Mutations in a minibinder against an Acetobacter CHRD domain-containing protein

The target was a CHRD domain-containing protein from Acetobacter.

Target sequence: MTFKTTIRNAFLASAVFAASVSIASAADKNEMFMGSFSGEHAATSHPAGMVDATLDSRTHELTYSIQWSGLSGPVNAAHFHGPAAPDQDAGVVAPIDGPYTSPLKGTIKLDSKQVKELEAGKIYVNLHTAEHPNGEARAQLVKN

Starting binder sequence: MLLSEEKLEEMAYLAFEKMVEKSYPIKKIREFLKEKGLTDEEVKEVLRAIRENWEEMLEEYQQ

Predicted starting complex, target first:
């Protein structure tokens, strides 16, 4: 029961943080988004992972945490893209700074148009590798 | 904690499997969990648990 025991301990820590979030009335100013990775551009790997992002609606800062596995090699670039539906590609909204180790955390600033695009589910994150310089894994961001 | 520890773990494992084996986008993960009877807030709890335990869940899954 190693997995069950490990998960239970981490969940207890999560419950403490969840209670703290419930107290924050300023949560109305923050919007949260999530995405999960899948392969793109005919990738033969099996990418997996999650993106979590919190938008401060006053500053338009988007604070993110990105986790991944299962790519063909080390990540060497990552970007926010949009606007695009899940089956479409779009230009770069912002680069994601390295180092490209999972988990990867950072902050970008969006303009008002990009905030609306994010809220509409039109922003995605992708990860690039040497084998897939045009992108190997994609996560469409959806509002929580 | 909205779900019991046992239910939270059960749902987290099922959702994690969809992410890593089926590459479900997050919207489809949410729909899957709602079909299991979870509320929107319970779905958020499951997804947070997966995020916070990603490395350990992945390590266990690969064994």
């Amino acid at each position: 029961m190693t997995f069950k025991t490990t998960i239970r301990n981490a969940f207890l820590a999560s419950a403490v943080f969840a209670a703290s979030v419930s107290i924050a009335s300023a949560a109305d100013k923050n919007e949260m988004f999530m995405g999960s990775f899948s392969g793109e551009h005919a990738a033969t790997s099996h990418p997996a992972g999650m993106v979590d992002a919190t938008l401060d609606s006053r500053t338009h800062e988007l604070t993110y945490s990105i986790q991944w596995s299962g790519l063909s090699g080390p990540v060497n670039a990552a970007h926010f893209h949009g606007p695009a539906a899940p089956d479409q590609d779009a230009g770069v909204v912002a680069p994601i700074d390295g180092p490209y180790t999972s988990p990867l955390k950072g902050t970008i600033k969006l303009d008002s148009k990009q905030v609306k695009e994010l809220e509409a589910g039109k922003i995605y994150v992708n990860l690039h590798t040497a084998e897939h310089p045009n992108g190997e894994a994609r996560a469409q961001l959806v509002k929580n | 904690m909205l779900l019991s520890e046992e239910k939270l773990e059960e749902m987290a494992y099922l959702a994690f499997e969809k992410m890593v084996e089926k590459s479900y986008p997050i919207k489809k993960i949410r729909e899957f969990l709602k079909e299991k009877g979870l509320t929107d807030e319970e779905v958020k709890e499951v997804l947070r648990a997966i995020r916070e335990n990603w490395e350990e869940m992945l390590e266990e899954y690969q064994q």

All structures and changes in binding were predicted by computation, and none was checked by measurement.

Design 1, S23N/I26L/A49T, ranked lower than the starting binder, which remained the reference. In the binder's loop, S23 had rested against target S38, which N23 only grazed. In helix 2, L26 kept the backbone hydrogen bond to target S36 but lost isoleucine's contact with target V142, while T49 in helix 3 reached target A15. The binder shifted, giving up hydrogen bonds from Y24 to target S36 and from R30 to the backbone of target K143. These losses may have outweighed the new contacts, although no single mutation could be blamed.

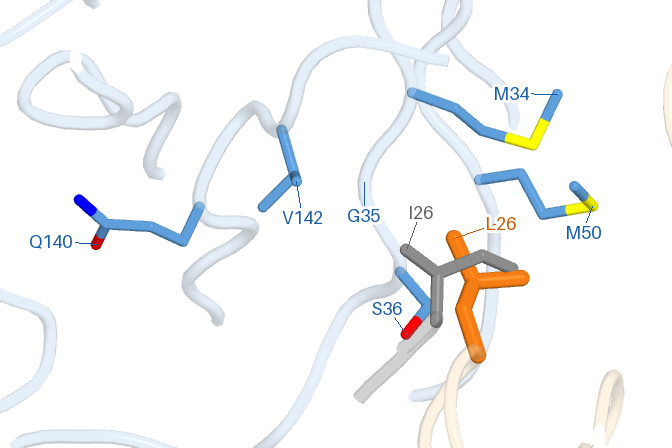
Binder mutation I26L, with the old side chain in gray, the new one in orange and target residues including M34, S36 and V142 in blue. Throughout, dashed lines are the polar contacts of just the one model drawn; the discussion ignores those that don't recur across predictions.

Design 2, Y13R/S23G/Y24F, came out ahead in the prediction and became the reference. R13 in helix 1 lay against target F3 as the tyrosine had, and F24 retained the backbone hydrogen bond to target S36. The binder's placement changed, and G23 formed a backbone hydrogen bond to target S38 in place of serine's packing contact. Glycine allows backbone angles that other residues disfavor, which may have helped the loop fit, but its effect was not separated from the other mutations.

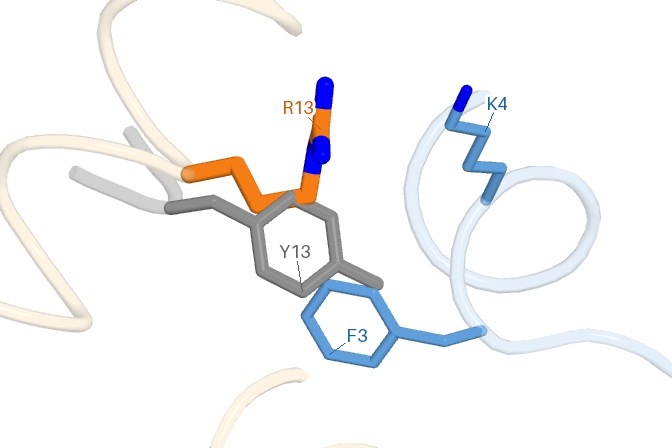
Binder mutation Y13R beside target F3 and K4.

Design 3 introduced L58K and ranked lower than the reference. Both side chains, in binder helix 3, lay against target S69, and binder R51 gained a backbone hydrogen bond to target Q67. No lost contact explained the decline. One possibility is the cost of partly burying a charge beside a neutral serine.

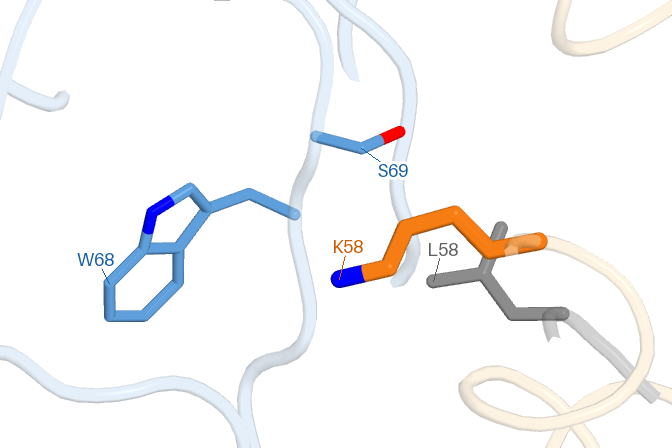
Binder mutation L58K beside target W68 and S69.

L47S/E52M/L58K, design 4, also came out behind. Within binder helix 3, S47 still met target M34, though serine offers much less nonpolar surface than leucine. M52 settled against target A18, which the glutamate had only brushed, and K58 kept little contact with target S69. Binder E9 lost its contact with target I7. Since L58K was unfavorable alone, the effects of the other two mutations remained uncertain.

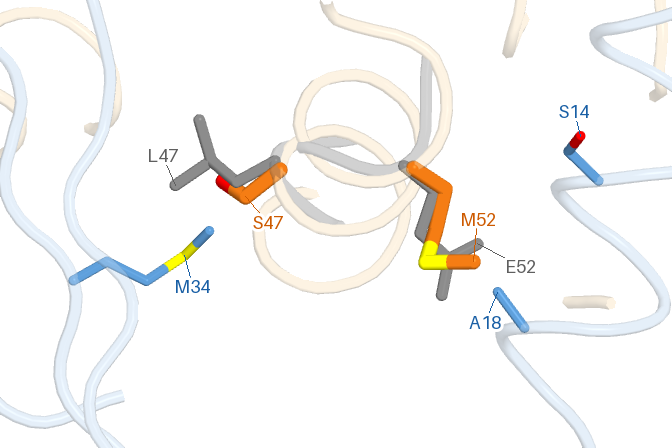
Binder mutations E52M and L47S with target S14, A18 and M34.

Design 5, E9F, ranked about level with the reference and was not retained. In binder helix 1, E9 had contacted target I7 and F11 and formed a salt bridge with target R8. The phenylalanine kept both nonpolar contacts and added target K4, while binder E60 gained contacts with target T2 and F3. The added interactions may have roughly offset the lost salt bridge.

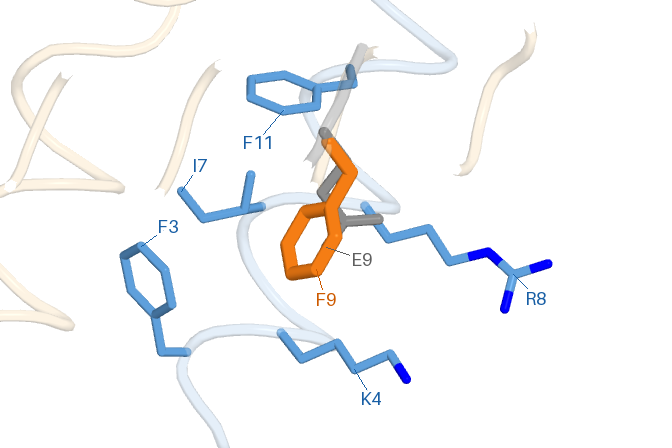
Binder mutation E9F among target K4, I7, R8 and F11.

Design 6 combined F24Y/E52D/N53E and ranked far lower. In the reference, binder F24 made a backbone hydrogen bond to target S36, E52 skimmed target S14 and A18, and N53 sat against target A10 while hydrogen bonding to target S14. The mutant could not be placed reliably on the target, so its contacts were unknown. A longer, charged side chain at position 53 plausibly fitted poorly where a neutral amide had been.

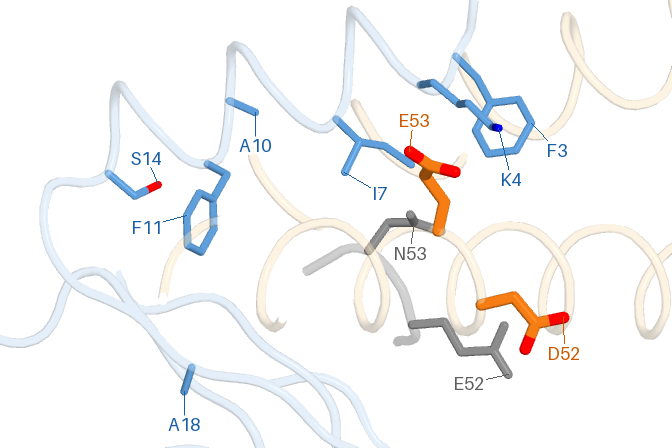
Binder mutations N53E and E52D with target residues including A10, F11, S14 and A18.

With Y61R, design 7, the ranking was essentially unchanged, and the reference was kept. Neither tyrosine nor arginine made a persistent target contact from this position near the end of binder helix 3, which probably explains why exchanging an aromatic ring for a positive charge mattered so little.

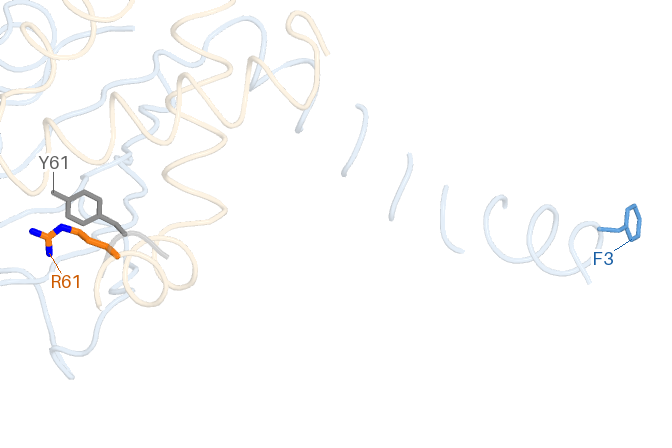
Binder mutation Y61R with target F3.

Design 8, E9D/M19R/M57E, fell far behind the reference. The mutations shortened the binder glutamate that paired with target R8 and put charges in place of two methionines, M19 against target M50 and M57 against target F11. No dependable bound arrangement emerged. Charged groups facing those nonpolar partners were a plausible cause, but this design alone could not distinguish among the three mutations.

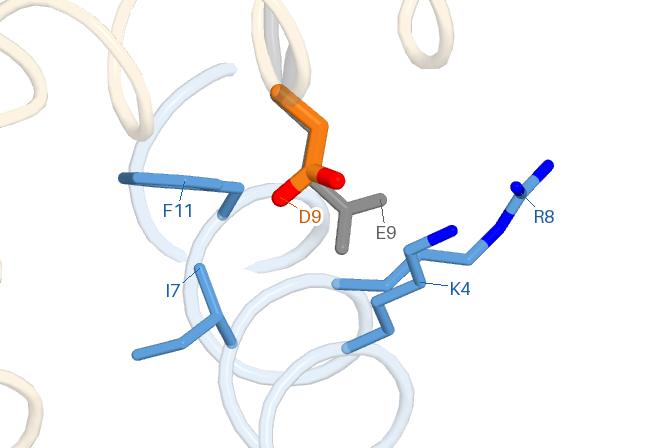
Binder mutation E9D, laid onto the reference pose, with target K4, I7, R8 and F11.

Design 9, E5R/R30V/N53E, likewise ranked far lower. Binder E5 had touched target L12, and R30 had lain against target V142 while hydrogen bonding to target N144 and the K143 backbone. Valine has neither the reach nor the side-chain donors for those bonds. The binder's position was again too uncertain for new contacts to be read. N53E was shared with design 6, which cast suspicion on it without clearing the other mutations.

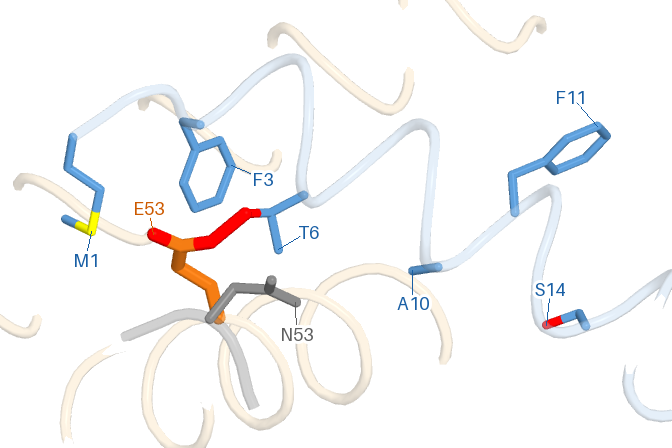
Binder mutation N53E with target residues including T6, A10, F11 and S14.

I26L/E56H/Y61L, design 10, came out about even and was not carried forward. Binder L26 held on to target M34, G35 and S36 but no longer reached V142. H56, like the glutamate before it, only grazed target I7 and A10, and position 61 stayed clear of the target. Helix 1 lost contacts with target F3, I7 and A48, whereas binder E55 gained a hydrogen bond to target S102. The contacts did not make clear why these changes balanced.

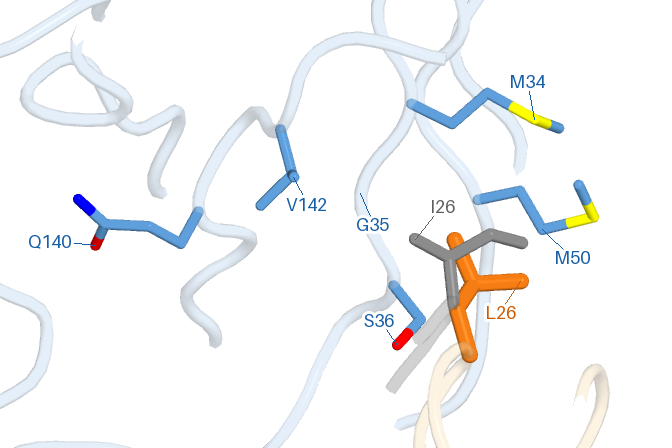
Binder mutation I26L near target M34, G35, S36 and V142.

Design 11 carried E9D alone and ranked about the same, leaving the reference in place. The shorter aspartate still touched target I7 but lost the contact with target F11 and the salt bridge to target R8. That bridge therefore appeared to contribute little, consistent with the tolerance for E9F. The large decline in design 8 more likely involved M19R, M57E or the combination of mutations.

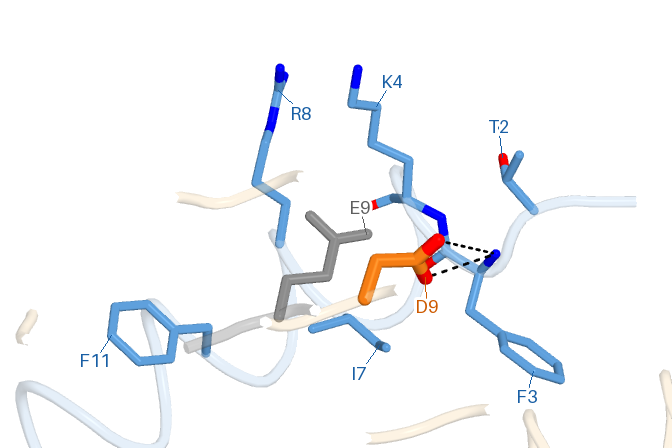
Binder mutation E9D with target residues including I7, R8 and F11.

Design 12, P25L, ranked far below the reference. Proline and leucine both made only marginal contact with target S36 and S38, but nearby binder G23 lost its backbone hydrogen bond to target S38. New hydrogen bonds from binder R51 to target Q67 and from E55 to target S102 did not compensate. Proline restricts the backbone, so it probably served to hold the loop in a shape that suited the target.

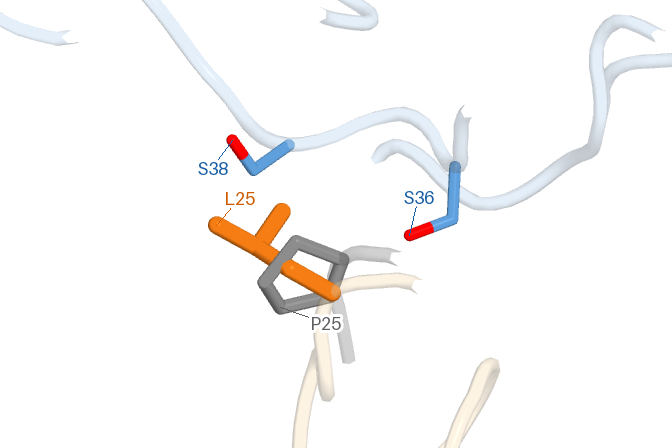
Binder mutation P25L beside target S36 and S38.

I26L on its own, design 13, came out behind. Leucine again failed to reach target V142. Its own backbone hydrogen bond to target S36 survived, but those from binder G23 to target S38 and F24 to target S36 disappeared, as did the bond from R30 to the target K143 backbone. Binder E55 gained contact with target S102. Isoleucine, which branches closer to the backbone, may seat this region better, although design 10 suggested that other mutations could mask the penalty.

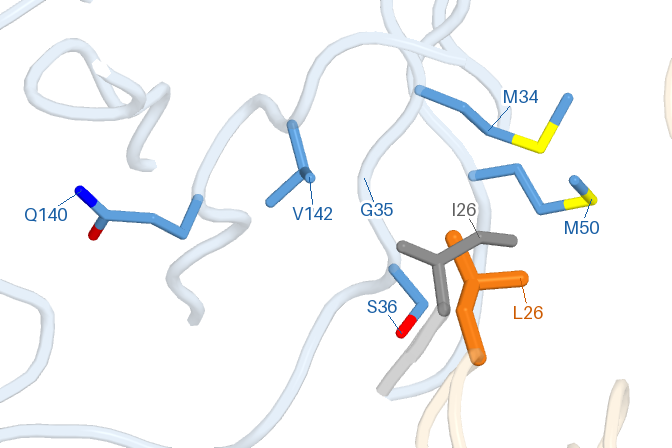
Binder mutation I26L with target M34, G35, S36, M50, Q140 and V142.

Design 14, E52D, ranked higher and replaced the reference. The binder glutamate had made only glancing contact with target S14 and A18, and the aspartate made no lasting contact at all. Neighboring R51 gained a backbone hydrogen bond to target Q67, while binder E9 lost contact with target I7. Shortening the acidic side chain may have let helix 3 settle more favorably. The Q67 bond was not a sufficient explanation, since it also appeared in designs 3 and 12.

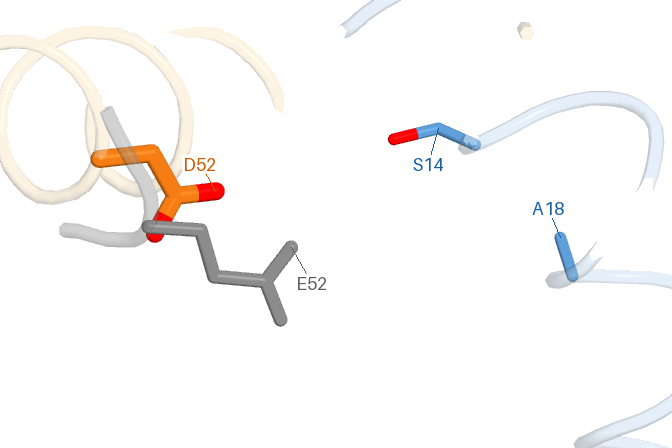
Binder mutation E52D with target S14 and A18.

Design 15, E56A, was about level with the new reference and was not kept. E56 in binder helix 3 had no stable partner on the target, and alanine only brushed target I7. Removing the charge at this peripheral site appeared to have little consequence.

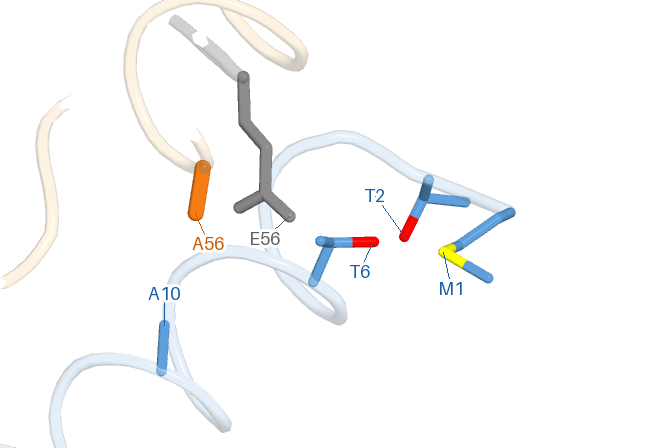
Binder mutation E56A with target M1, T2, T6 and A10.

Design 16, F24Y, left the ranking about where it was, and F24 was retained. Either residue bonded to target S36 through the backbone, an interaction that does not require the ring hydroxyl. This suggested that the gain in design 2 owed more to Y13R or S23G. Design 16 also differed from design 6 only in having N53, which identified N53E as the damaging mutation in that combination.

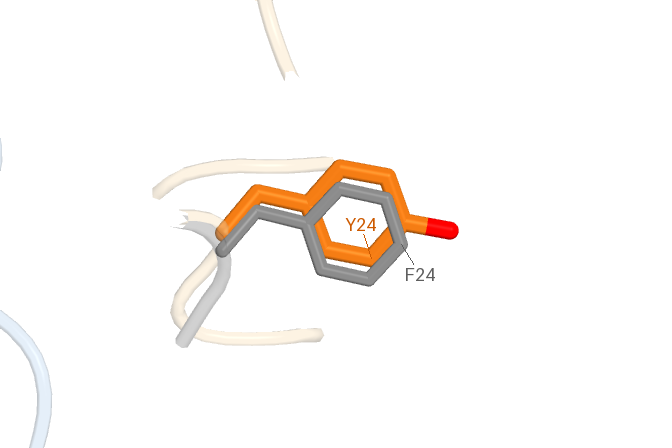
Binder mutation F24Y, with no target residue near enough to be drawn.

Design 17, K27L, came out ahead and became the reference. K27 in binder helix 2 had made no consistent target contact, whereas leucine rested against target V142. It thereby joined binder I26 on the same valine, probably extending a small hydrophobic patch that the charged lysine had left unused.

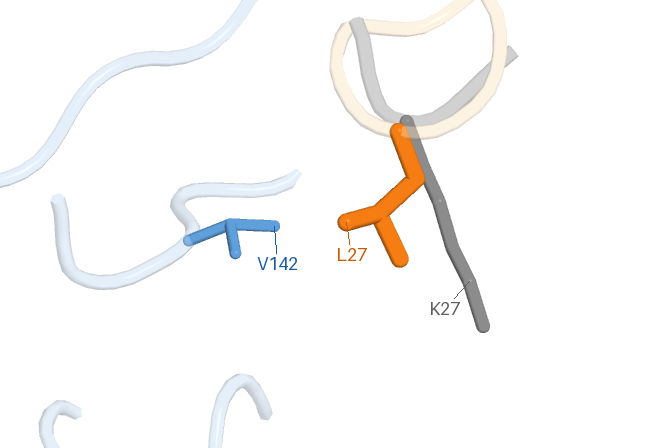
Binder mutation K27L beside target V142.

Design 17 was the best overall. It carried Y13R/S23G/Y24F/K27L/E52D, ranked far higher than the starting binder and had a confidently predicted interface.

Final binder sequence: MLLSEEKLEEMARLAFEKMVEKGFPILKIREFLKEKGLTDEEVKEVLRAIRDNWEEMLEEYQQ

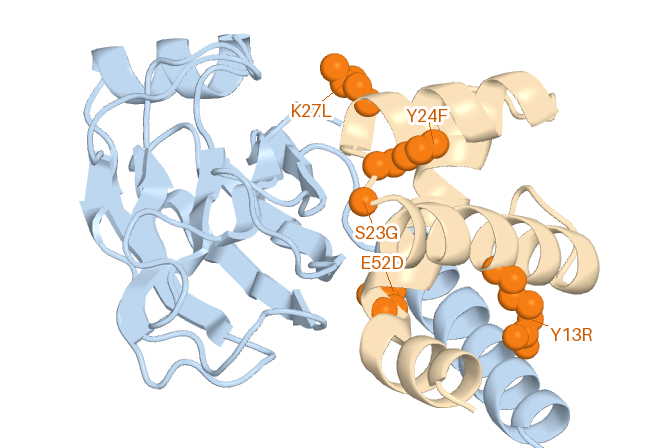
The whole final complex, with the target in pale blue, the binder in pale orange and side chains that differ from the start as orange spheres.

Taken together, the predictions favored a binder whose backbone hydrogen bonds to target S38 and S36 through positions 23, 24 and 26. The preferred loop had glycine at 23, either phenylalanine or tyrosine at 24, and proline at 25. Beside it, the predictions favored nonpolar side chains, with isoleucine at 26 against target M34, G35 and V142, and leucine at 27 against V142. Binder M19, V20, L47, I50 and W54 covered the target surface formed by M34, A48 and M50, although none was mutated alone. Polar anchors came from binder R30, bonded to the target K143 backbone, and R51, which formed a salt bridge with target D52 and a backbone bond to target Q67. Elsewhere in helix 3, the preferred residues were a short aspartate at 52, a neutral asparagine at 53 and leucine at 58.

The predictions argued against P25L, N53E, L58K and, less uniformly, I26L. M19R, M57E, E5R, R30V and L47S occurred only in unfavorable combinations and warranted caution on weaker evidence. Binder positions 9, 56 and 61 tolerated individual substitutions but offered no clear gain in predicted binding.